# Side-chain substitutions in a minibinder against a DUF7344 protein

The target was a DUF7344 domain-containing protein from Halogeometricum, and the sequence studied may represent a single domain of it.

Target sequence: MAKIRPRLDLDDVCSALRSERRRRTVRLLANRSGATTRAELARTLAEEDPEGATSEAVELSLYHVHLPKLVDLNAVRHDADAGTVAITETGRRIHQYLDEADRTGCE

Starting minibinder, 78 residues: SESAGLKVISKYFPPFFKILIELEADDIDEVLDKAVNKLSKSESDNESDLIDKFISFLSKGSGKSPDEIKKRFEELIN

Computed backbone of the complex, before any changes:
Amino acid sequence: MAKIRPRLDLDDVCSALRSERRRRTVRLLANRSGATTRAELARTLAEEDPEGATSEAVELSLYHVHLPKLVDLNAVRHDADAGTVAITETGRRIHQYLDEADRTGCE
Amino acid sequence: SESAGLKVISKYFPPFFKILIELEADDIDEVLDKAVNKLSKSESDNESDLIDKFISFLSKGSGKSPDEIKKRFEELIN
């Protein structure tokens, strides 16, 4: 069966980028040339979390909420068993939209 | 060692996520992030107490009734 991938929809991008944690995830992954681990991503996110989240709590939120939403956009590849995450070409385009979304507002 | 709160989060996050969707809660991502953070810092080691705390945090963050969340939770895990 052929696999159908959704095209980049601005409403879906804006919805996904409403979360500051998802915005930071895309930014962190876009600054890499390869994959990282979910644990390392969570550790980096937790270091600057304004509410003092632990890296373990951040990793659970990434696993259950944030990475699935980014995978649905085809913005990241997430191997849940290996615990690895990498940005896709679509994710790099979403990263470019971050500046436009900030200037025009996501609605 | 991993806290009992983290174990409860890992085990029960999916059913609570589904419940919040079914109840049409707003800002589910933020509600879950805040509840997870609070539960991960809990000192309790009693699973039933932690589940009730998780429900309480989700209710406070979403504005949904704790009784409704608990009822749907029990229906899902059975």

The site on the target combined a helical surface running from Glu56 to Lys69, an adjoining loop that included Gly52 and Ala53, and several arginines. All structures and binding outcomes described here were computed, and none was measured.

In the starting model, binder helix 1 laid Leu6, Ile9, Phe13 and Pro14 along target Glu56, Leu60, His64 and Val65. Binder Asp27, in a loop, and Asp29 and Asp33, in helix 2, formed salt bridges with target Arg18, Arg22 and Arg21, respectively. Further along helix 2, Val36, Asn37 and Lys41 met target Ala57, Ala53 and Gly52. All substitutions were in the binder, and each mutant was made from and compared with the parent sequence, meaning the best design up to that point.

## Helix 1 and its surroundings

Per the model, the combination of p.Glu2Pro, p.Ile9Ala and p.Asp45Thr probably boosted affinity for the target. Binder loop positions 2 and 45 made no lasting contact before or after. Ile9 had rested against target Leu60, which the smaller alanine only grazed, while binder Leu6, Ser10 and Phe13 all gained contact with that leucine. Removing bulk may have let helix 1 settle closer, although the substitutions were not tested separately. This mutant became the parent sequence.

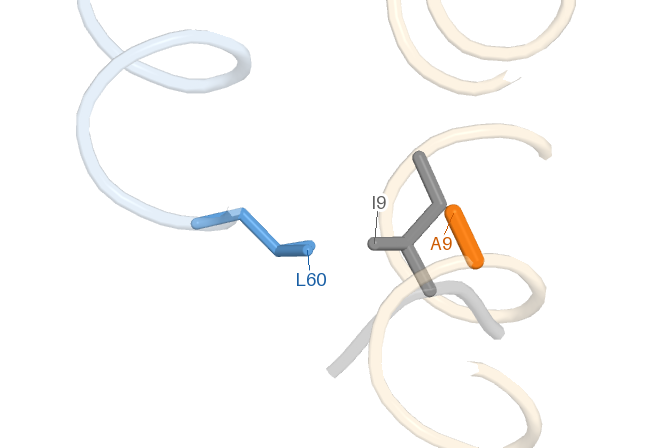
The p.Ile9Ala substitution is shown beside target Leu60, with the old side chain gray, the new one orange and target residues blue. Each close-up shows one of several predicted models, with close polar atoms joined by dashes; the text follows the consensus of the predictions, so the two can differ.

Together, p.Ala9Gly, p.Asp29Glu and p.Lys34Arg strongly disfavored predicted binding, and the mutant could not be placed reliably on the target. In the parent, Ala9 brushed target Leu60, Lys34 brushed Glu51, and Asp29 paired with Arg22 while lying against Val65, His66 and Lys69. Both helix 2 substitutions preserved charge, so their greater size or the flexibility of glycine might have been responsible.

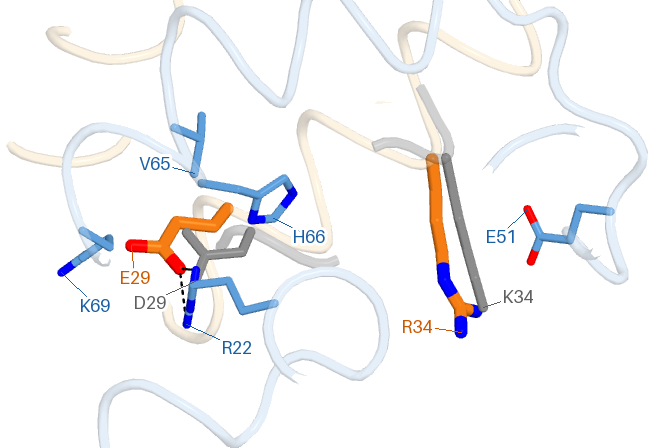
Binder p.Asp29Glu and p.Lys34Arg are shown with target Arg22, Glu51, Val65, His66 and Lys69.

The binder carrying p.Phe57Tyr roughly matched the parent sequence in predicted binding. Neither ring made persistent contact with the target from this position in helix 3, so the added hydroxyl apparently had little to offer or disturb. The substitution was not adopted.

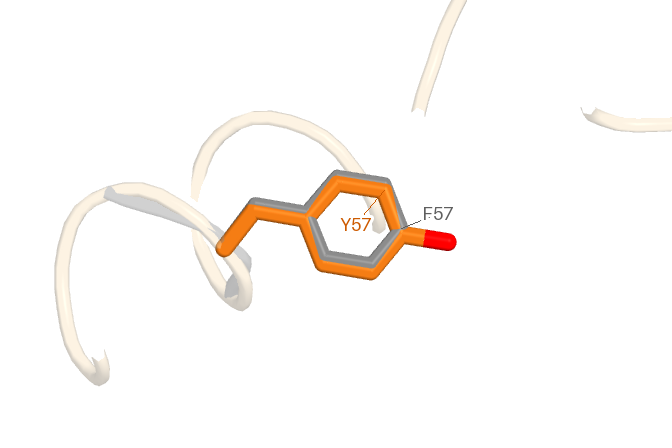
Binder p.Phe57Tyr is shown, with no target residue near enough to be drawn.

According to the model, p.Ala9Arg with p.Phe13Met probably lowered affinity sharply, leaving no dependable bound arrangement. Phe13 had covered target Leu60, His64 and Val65, a surface that a flexible methionine might fill less well than a flat ring. Arginine also brought a long, charged side chain to where Ala9 had skimmed Leu60. Either change could have contributed.

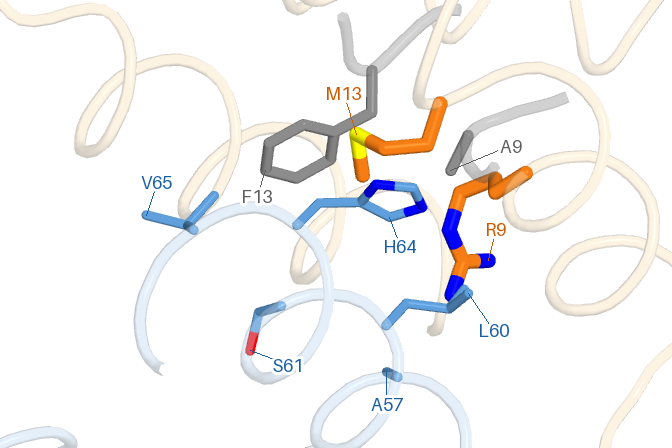
Binder p.Phe13Met and p.Ala9Arg are shown with target Ala57, Leu60, Ser61, His64 and Val65.

Introducing p.Ser10Tyr, p.Phe17Ser and p.Asp29Met was predicted to disfavor binding greatly, and no convincing complex emerged. Tyrosine added bulk where Ser10 had met target Leu60, serine removed the ring that lay on Val65, and methionine could not reproduce the salt bridge from Asp29 to target Arg22. Their individual costs remained unresolved.

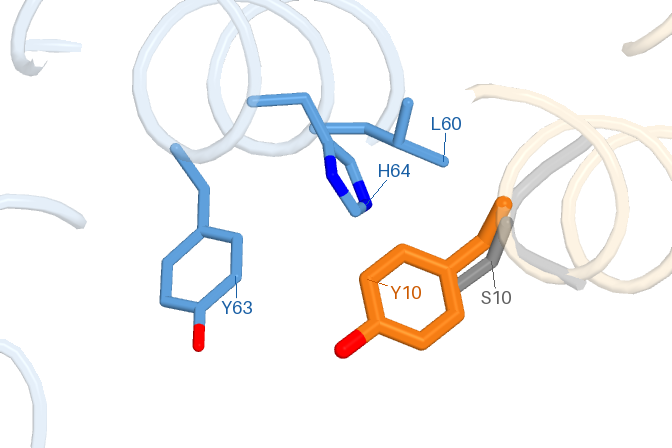
Binder p.Ser10Tyr, laid onto the parent's pose, is shown with target Leu60, Tyr63 and His64.

With p.Ala9Gly alone, the binder underperformed the parent sequence in predicted binding. Glycine, like alanine, made only glancing contact with target Leu60, and binder Phe13 even gained contact with Ser61, so the contacts did not explain the decline. The poor helix propensity of glycine was a plausible cause. The loss was smaller than when p.Asp29Glu and p.Lys34Arg accompanied it, suggesting that one or both had added a penalty.

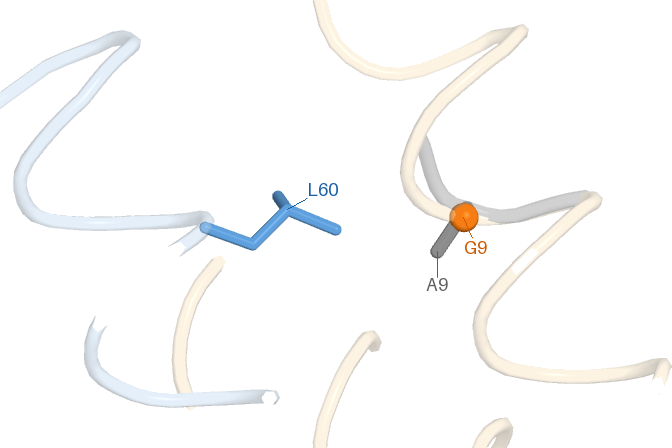
Binder p.Ala9Gly is shown beside target Leu60.

The model indicated that p.Leu6Thr, p.Phe13Ser and p.Asn37Leu together probably reduced affinity steeply, and their binding mode was uncertain. Leu6 had lain against target Glu56, Ala57 and Leu60, and shrinking both it and Phe13 stripped much of the hydrophobic face from helix 1. In helix 2, Asn37 had touched target Ala53 and hydrogen-bonded to the Glu51 backbone, a bond that a leucine side chain cannot make.

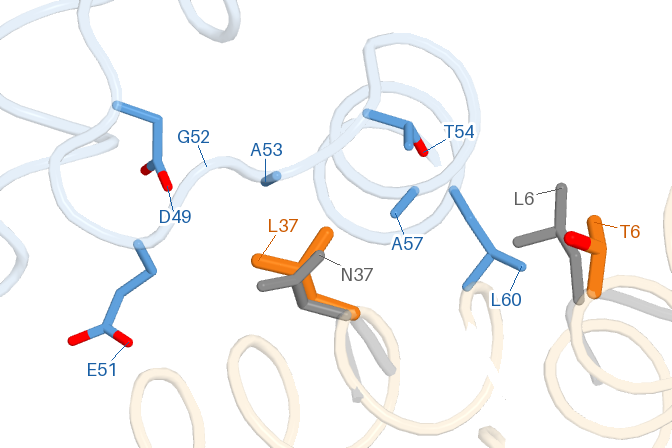
Binder p.Asn37Leu and p.Leu6Thr, laid onto the parent's pose, are shown with target Asp49, Glu51, Gly52, Ala53, Thr54, Ala57 and Leu60.

Within the binding region, p.Leu6Met favored predicted binding. Methionine met the same target residues as leucine, namely Glu56, Ala57 and Leu60. Elsewhere, binder Phe13 reached target Ser61, while Ser10 lost its packing against Leu60, and Asp29 and Asp33 lost theirs against His66. The gain may therefore have reflected a better fit of the flexible, unbranched side chain rather than a broader interface. The mutant replaced the parent sequence.

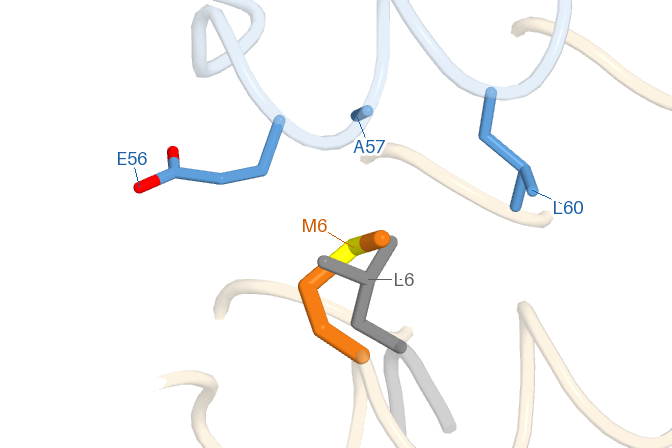
Binder p.Leu6Met is shown with target Glu56, Ala57 and Leu60.

The binder carrying p.Phe17Lys and p.Glu30Asn outperformed the parent sequence in modelled binding. Lys17 preserved the contact of phenylalanine with target Val65 and added a hydrogen bond to the His64 backbone, consistent with a hydrocarbon stem that packs and an amino tip that donates. Position 30 stayed clear of the target, although its contribution could not be excluded. Binder Ser40 also gained a hydrogen bond to target Thr54, while Asn37 lost its bond to the Glu51 backbone. Both substitutions were carried forward.

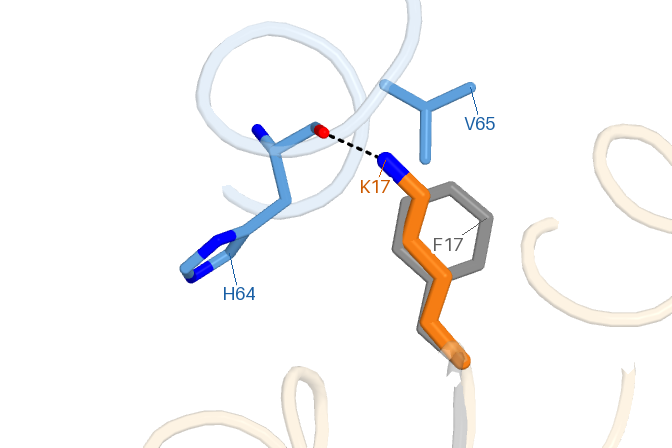
Binder p.Phe17Lys is shown with target His64 and Val65.

## Helix 2, the target loop and the basic patch

Per the model, p.Lys34His with p.Lys41Thr probably lowered affinity. The salt bridge from Lys34 to target Glu51 became a hydrogen bond with histidine. Lys41 had bonded to the backbone of target Glu51 and Gly52 and rested on Thr54, whereas threonine scarcely reached Thr54. The bond from binder Ser40 to Thr54 also disappeared. This acidic loop appeared to suit long, positively charged side chains, and both lysines were retained.

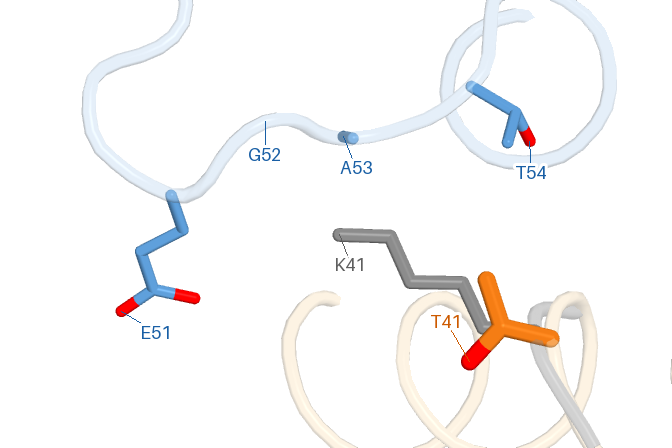
Binder p.Lys41Thr is shown with target Glu51, Gly52, Ala53 and Thr54.

The single substitution p.Leu32Lys strongly disfavored predicted binding and yielded no trustworthy complex. Leu32 had made only marginal contact with target Val65, too little to explain so large an effect. The leucine may have supported the binder's own helix packing, or the new charge may have been poorly accommodated beside the nonpolar valine.

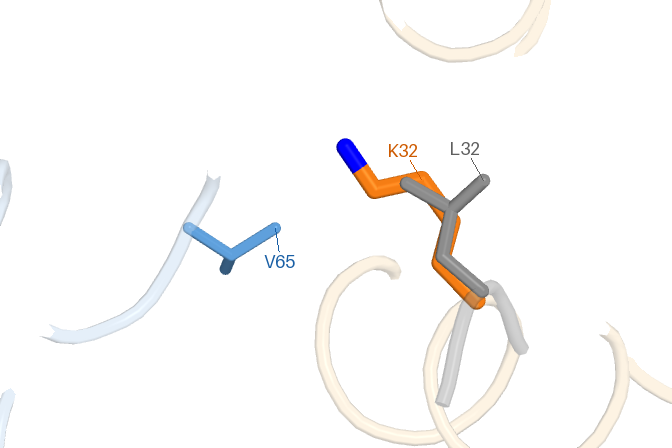
Binder p.Leu32Lys is shown beside target Val65.

A mutant carrying p.Leu32Ile, p.Asn37Asp and p.Lys41His fell far below the parent sequence in predicted binding. Ile32 lost the light contact with target Val65. Asp37 still touched target Ala53 but traded a hydrogen bond to the Thr54 backbone for a salt bridge with Arg21, and His41 kept only the bond to Gly52. In helix 1, Phe13 lost target Ser61, and Lys17 lost His64 and Val65. The new salt bridge evidently did not compensate for the other changes.

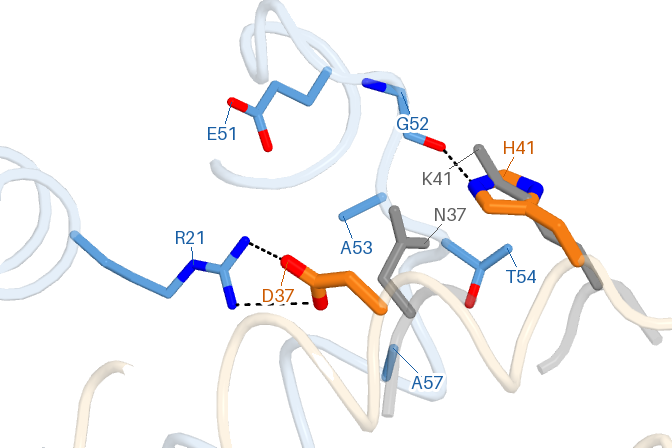
Binder p.Asn37Asp and p.Lys41His are shown with target Arg21, Glu51, Gly52, Ala53, Thr54 and Ala57.

In the model, p.Ala9Pro, p.Lys34Met and p.Ser40Ala together probably weakened affinity severely, with no well-defined placement on the target. Methionine lacked the charge that had paired Lys34 with target Glu51, and alanine lacked the hydroxyl that had linked Ser40 to Thr54. Proline, replacing the alanine beside target Leu60, may also have distorted helix 1.

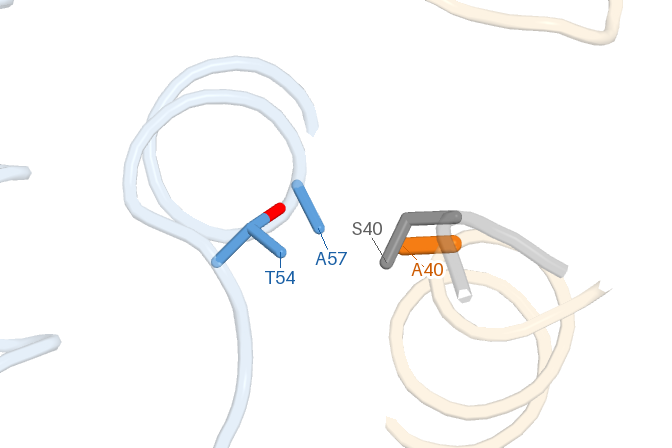
Binder p.Ser40Ala is shown with target Thr54 and Ala57.

Within helix 2, p.Asp33Glu disfavored predicted binding. Glutamate kept the salt bridge with target Arg21 and the hydrogen bonds to Ser61 and His66, but leaned on Ser61 instead of His66. Meanwhile, binder Phe13 lost target Ser61, and Lys17 lost His64 and Val65. The extra methylene seemed to preserve the local bonds at the cost of shifting helix 1, so the aspartate was kept.

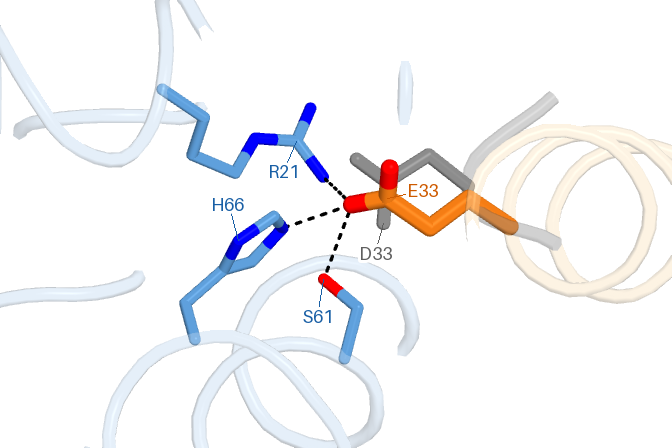
Binder p.Asp33Glu is shown with target Arg21, Ser61 and His66.

## The surface around target Leu60 and His64

The binder carrying p.Phe13Trp, p.Lys17Val and p.Ser40Asn greatly underperformed the parent sequence in predicted binding, and its position on the target was unresolved. Tryptophan may have been too large for the space Phe13 occupied among target Leu60, Ser61, His64 and Val65. Valine could not supply the hydrogen bond from Lys17 to the His64 backbone, and asparagine altered the reach of the group that had bonded to target Thr54. None could be singled out as the cause.

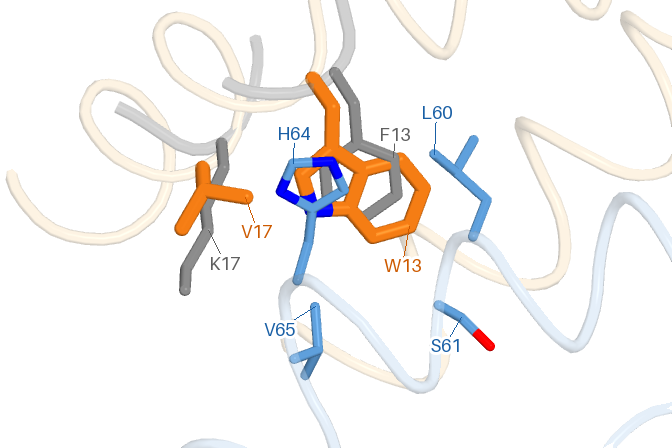
Binder p.Phe13Trp and p.Lys17Val are shown with target Leu60, Ser61, His64 and Val65.

Per the model, the combination of p.Ser10Lys, p.Thr45Asp and p.Phe54Leu probably lowered affinity. Lys10 lay more fully against target Leu60 than serine had, but binder Lys17 lost its contact with Val65. Binder positions 45 and 54 remained away from the target, so the contacts offered only a partial explanation. Shrinking Phe54 in helix 3 might have loosened the binder's own fold. The parent sequence was unchanged.

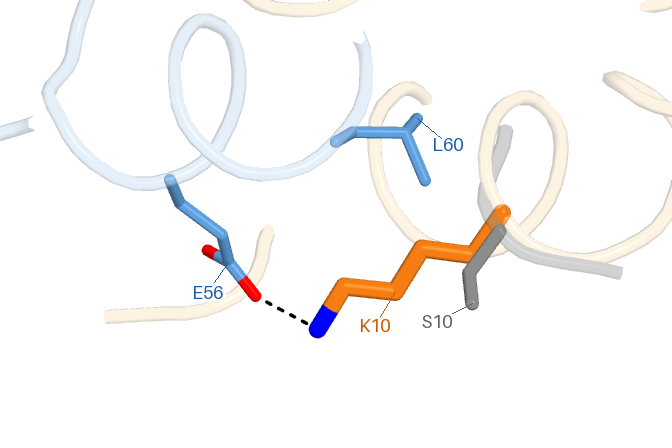
Binder p.Ser10Lys is shown with target Glu56 and Leu60.

On its own, p.Phe13Lys heavily disfavored predicted binding and left no credible bound structure. It replaced the ring spanning target Leu60, Ser61, His64 and Val65 with a flexible, charged chain that was probably costly to bury. The methionine, serine and tryptophan mutants had also fared poorly, but only this one isolated position 13.

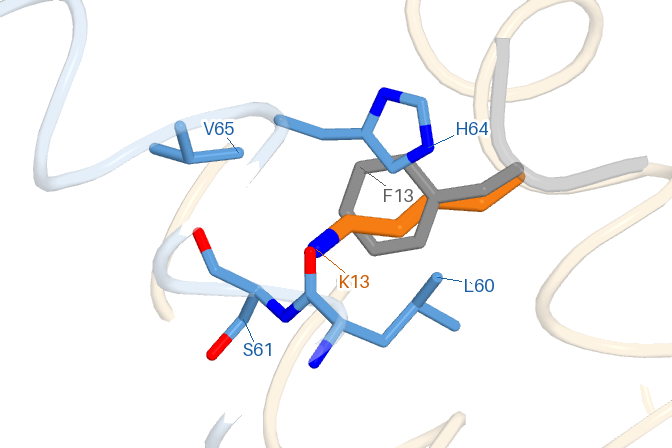
Binder p.Phe13Lys, laid onto the parent's pose, is shown with target Leu60, Ser61, His64 and Val65.

## The interface as a whole

The best design combined p.Glu2Pro, p.Leu6Met, p.Ile9Ala, p.Phe17Lys, p.Glu30Asn and p.Asp45Thr. Its predicted binding was far better than that of the starting design, and its interface was modelled with confidence.

Final sequence: SPSAGMKVASKYFPPFKKILIELEADDIDNVLDKAVNKLSKSESTNESDLIDKFISFLSKGSGKSPDEIKKRFEELIN

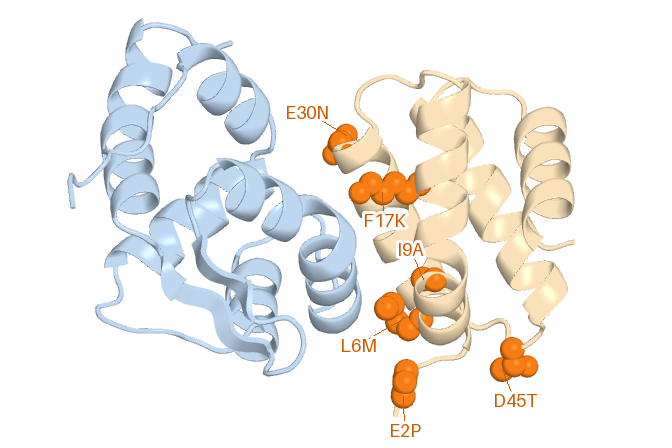
The final complex is shown with the target pale blue, the binder pale orange and side chains that differ from the start as orange spheres.

On binder helix 1, the predictions favored a hydrophobic face over target Leu60, with flexible methionine at position 6, alanine at 9 and phenylalanine at 13. Pro14 lay against target His64, while lysine at 17 suited both the His64 backbone and Val65.

On helix 2, they favored short acidic side chains facing the basic patch, with Asp29 pairing with target Arg22 and Lys69, and Asp33 engaging Arg21, Ser61 and His66. Binder Val36, never varied, covered target Ala57 and Leu60. The target loop from Glu51 to Thr54 was best served by lysines at binder positions 34 and 41 and by the hydrogen bonds of Asn37 and Ser40, although these were varied only in combination.

The clearest changes to avoid, each predicted to weaken binding on its own, were glycine at binder position 9, lysine at 13 or 32, and glutamate at 33. Overall, the predictions favored a close hydrophobic fit bordered by complementary charges on side chains of the appropriate length.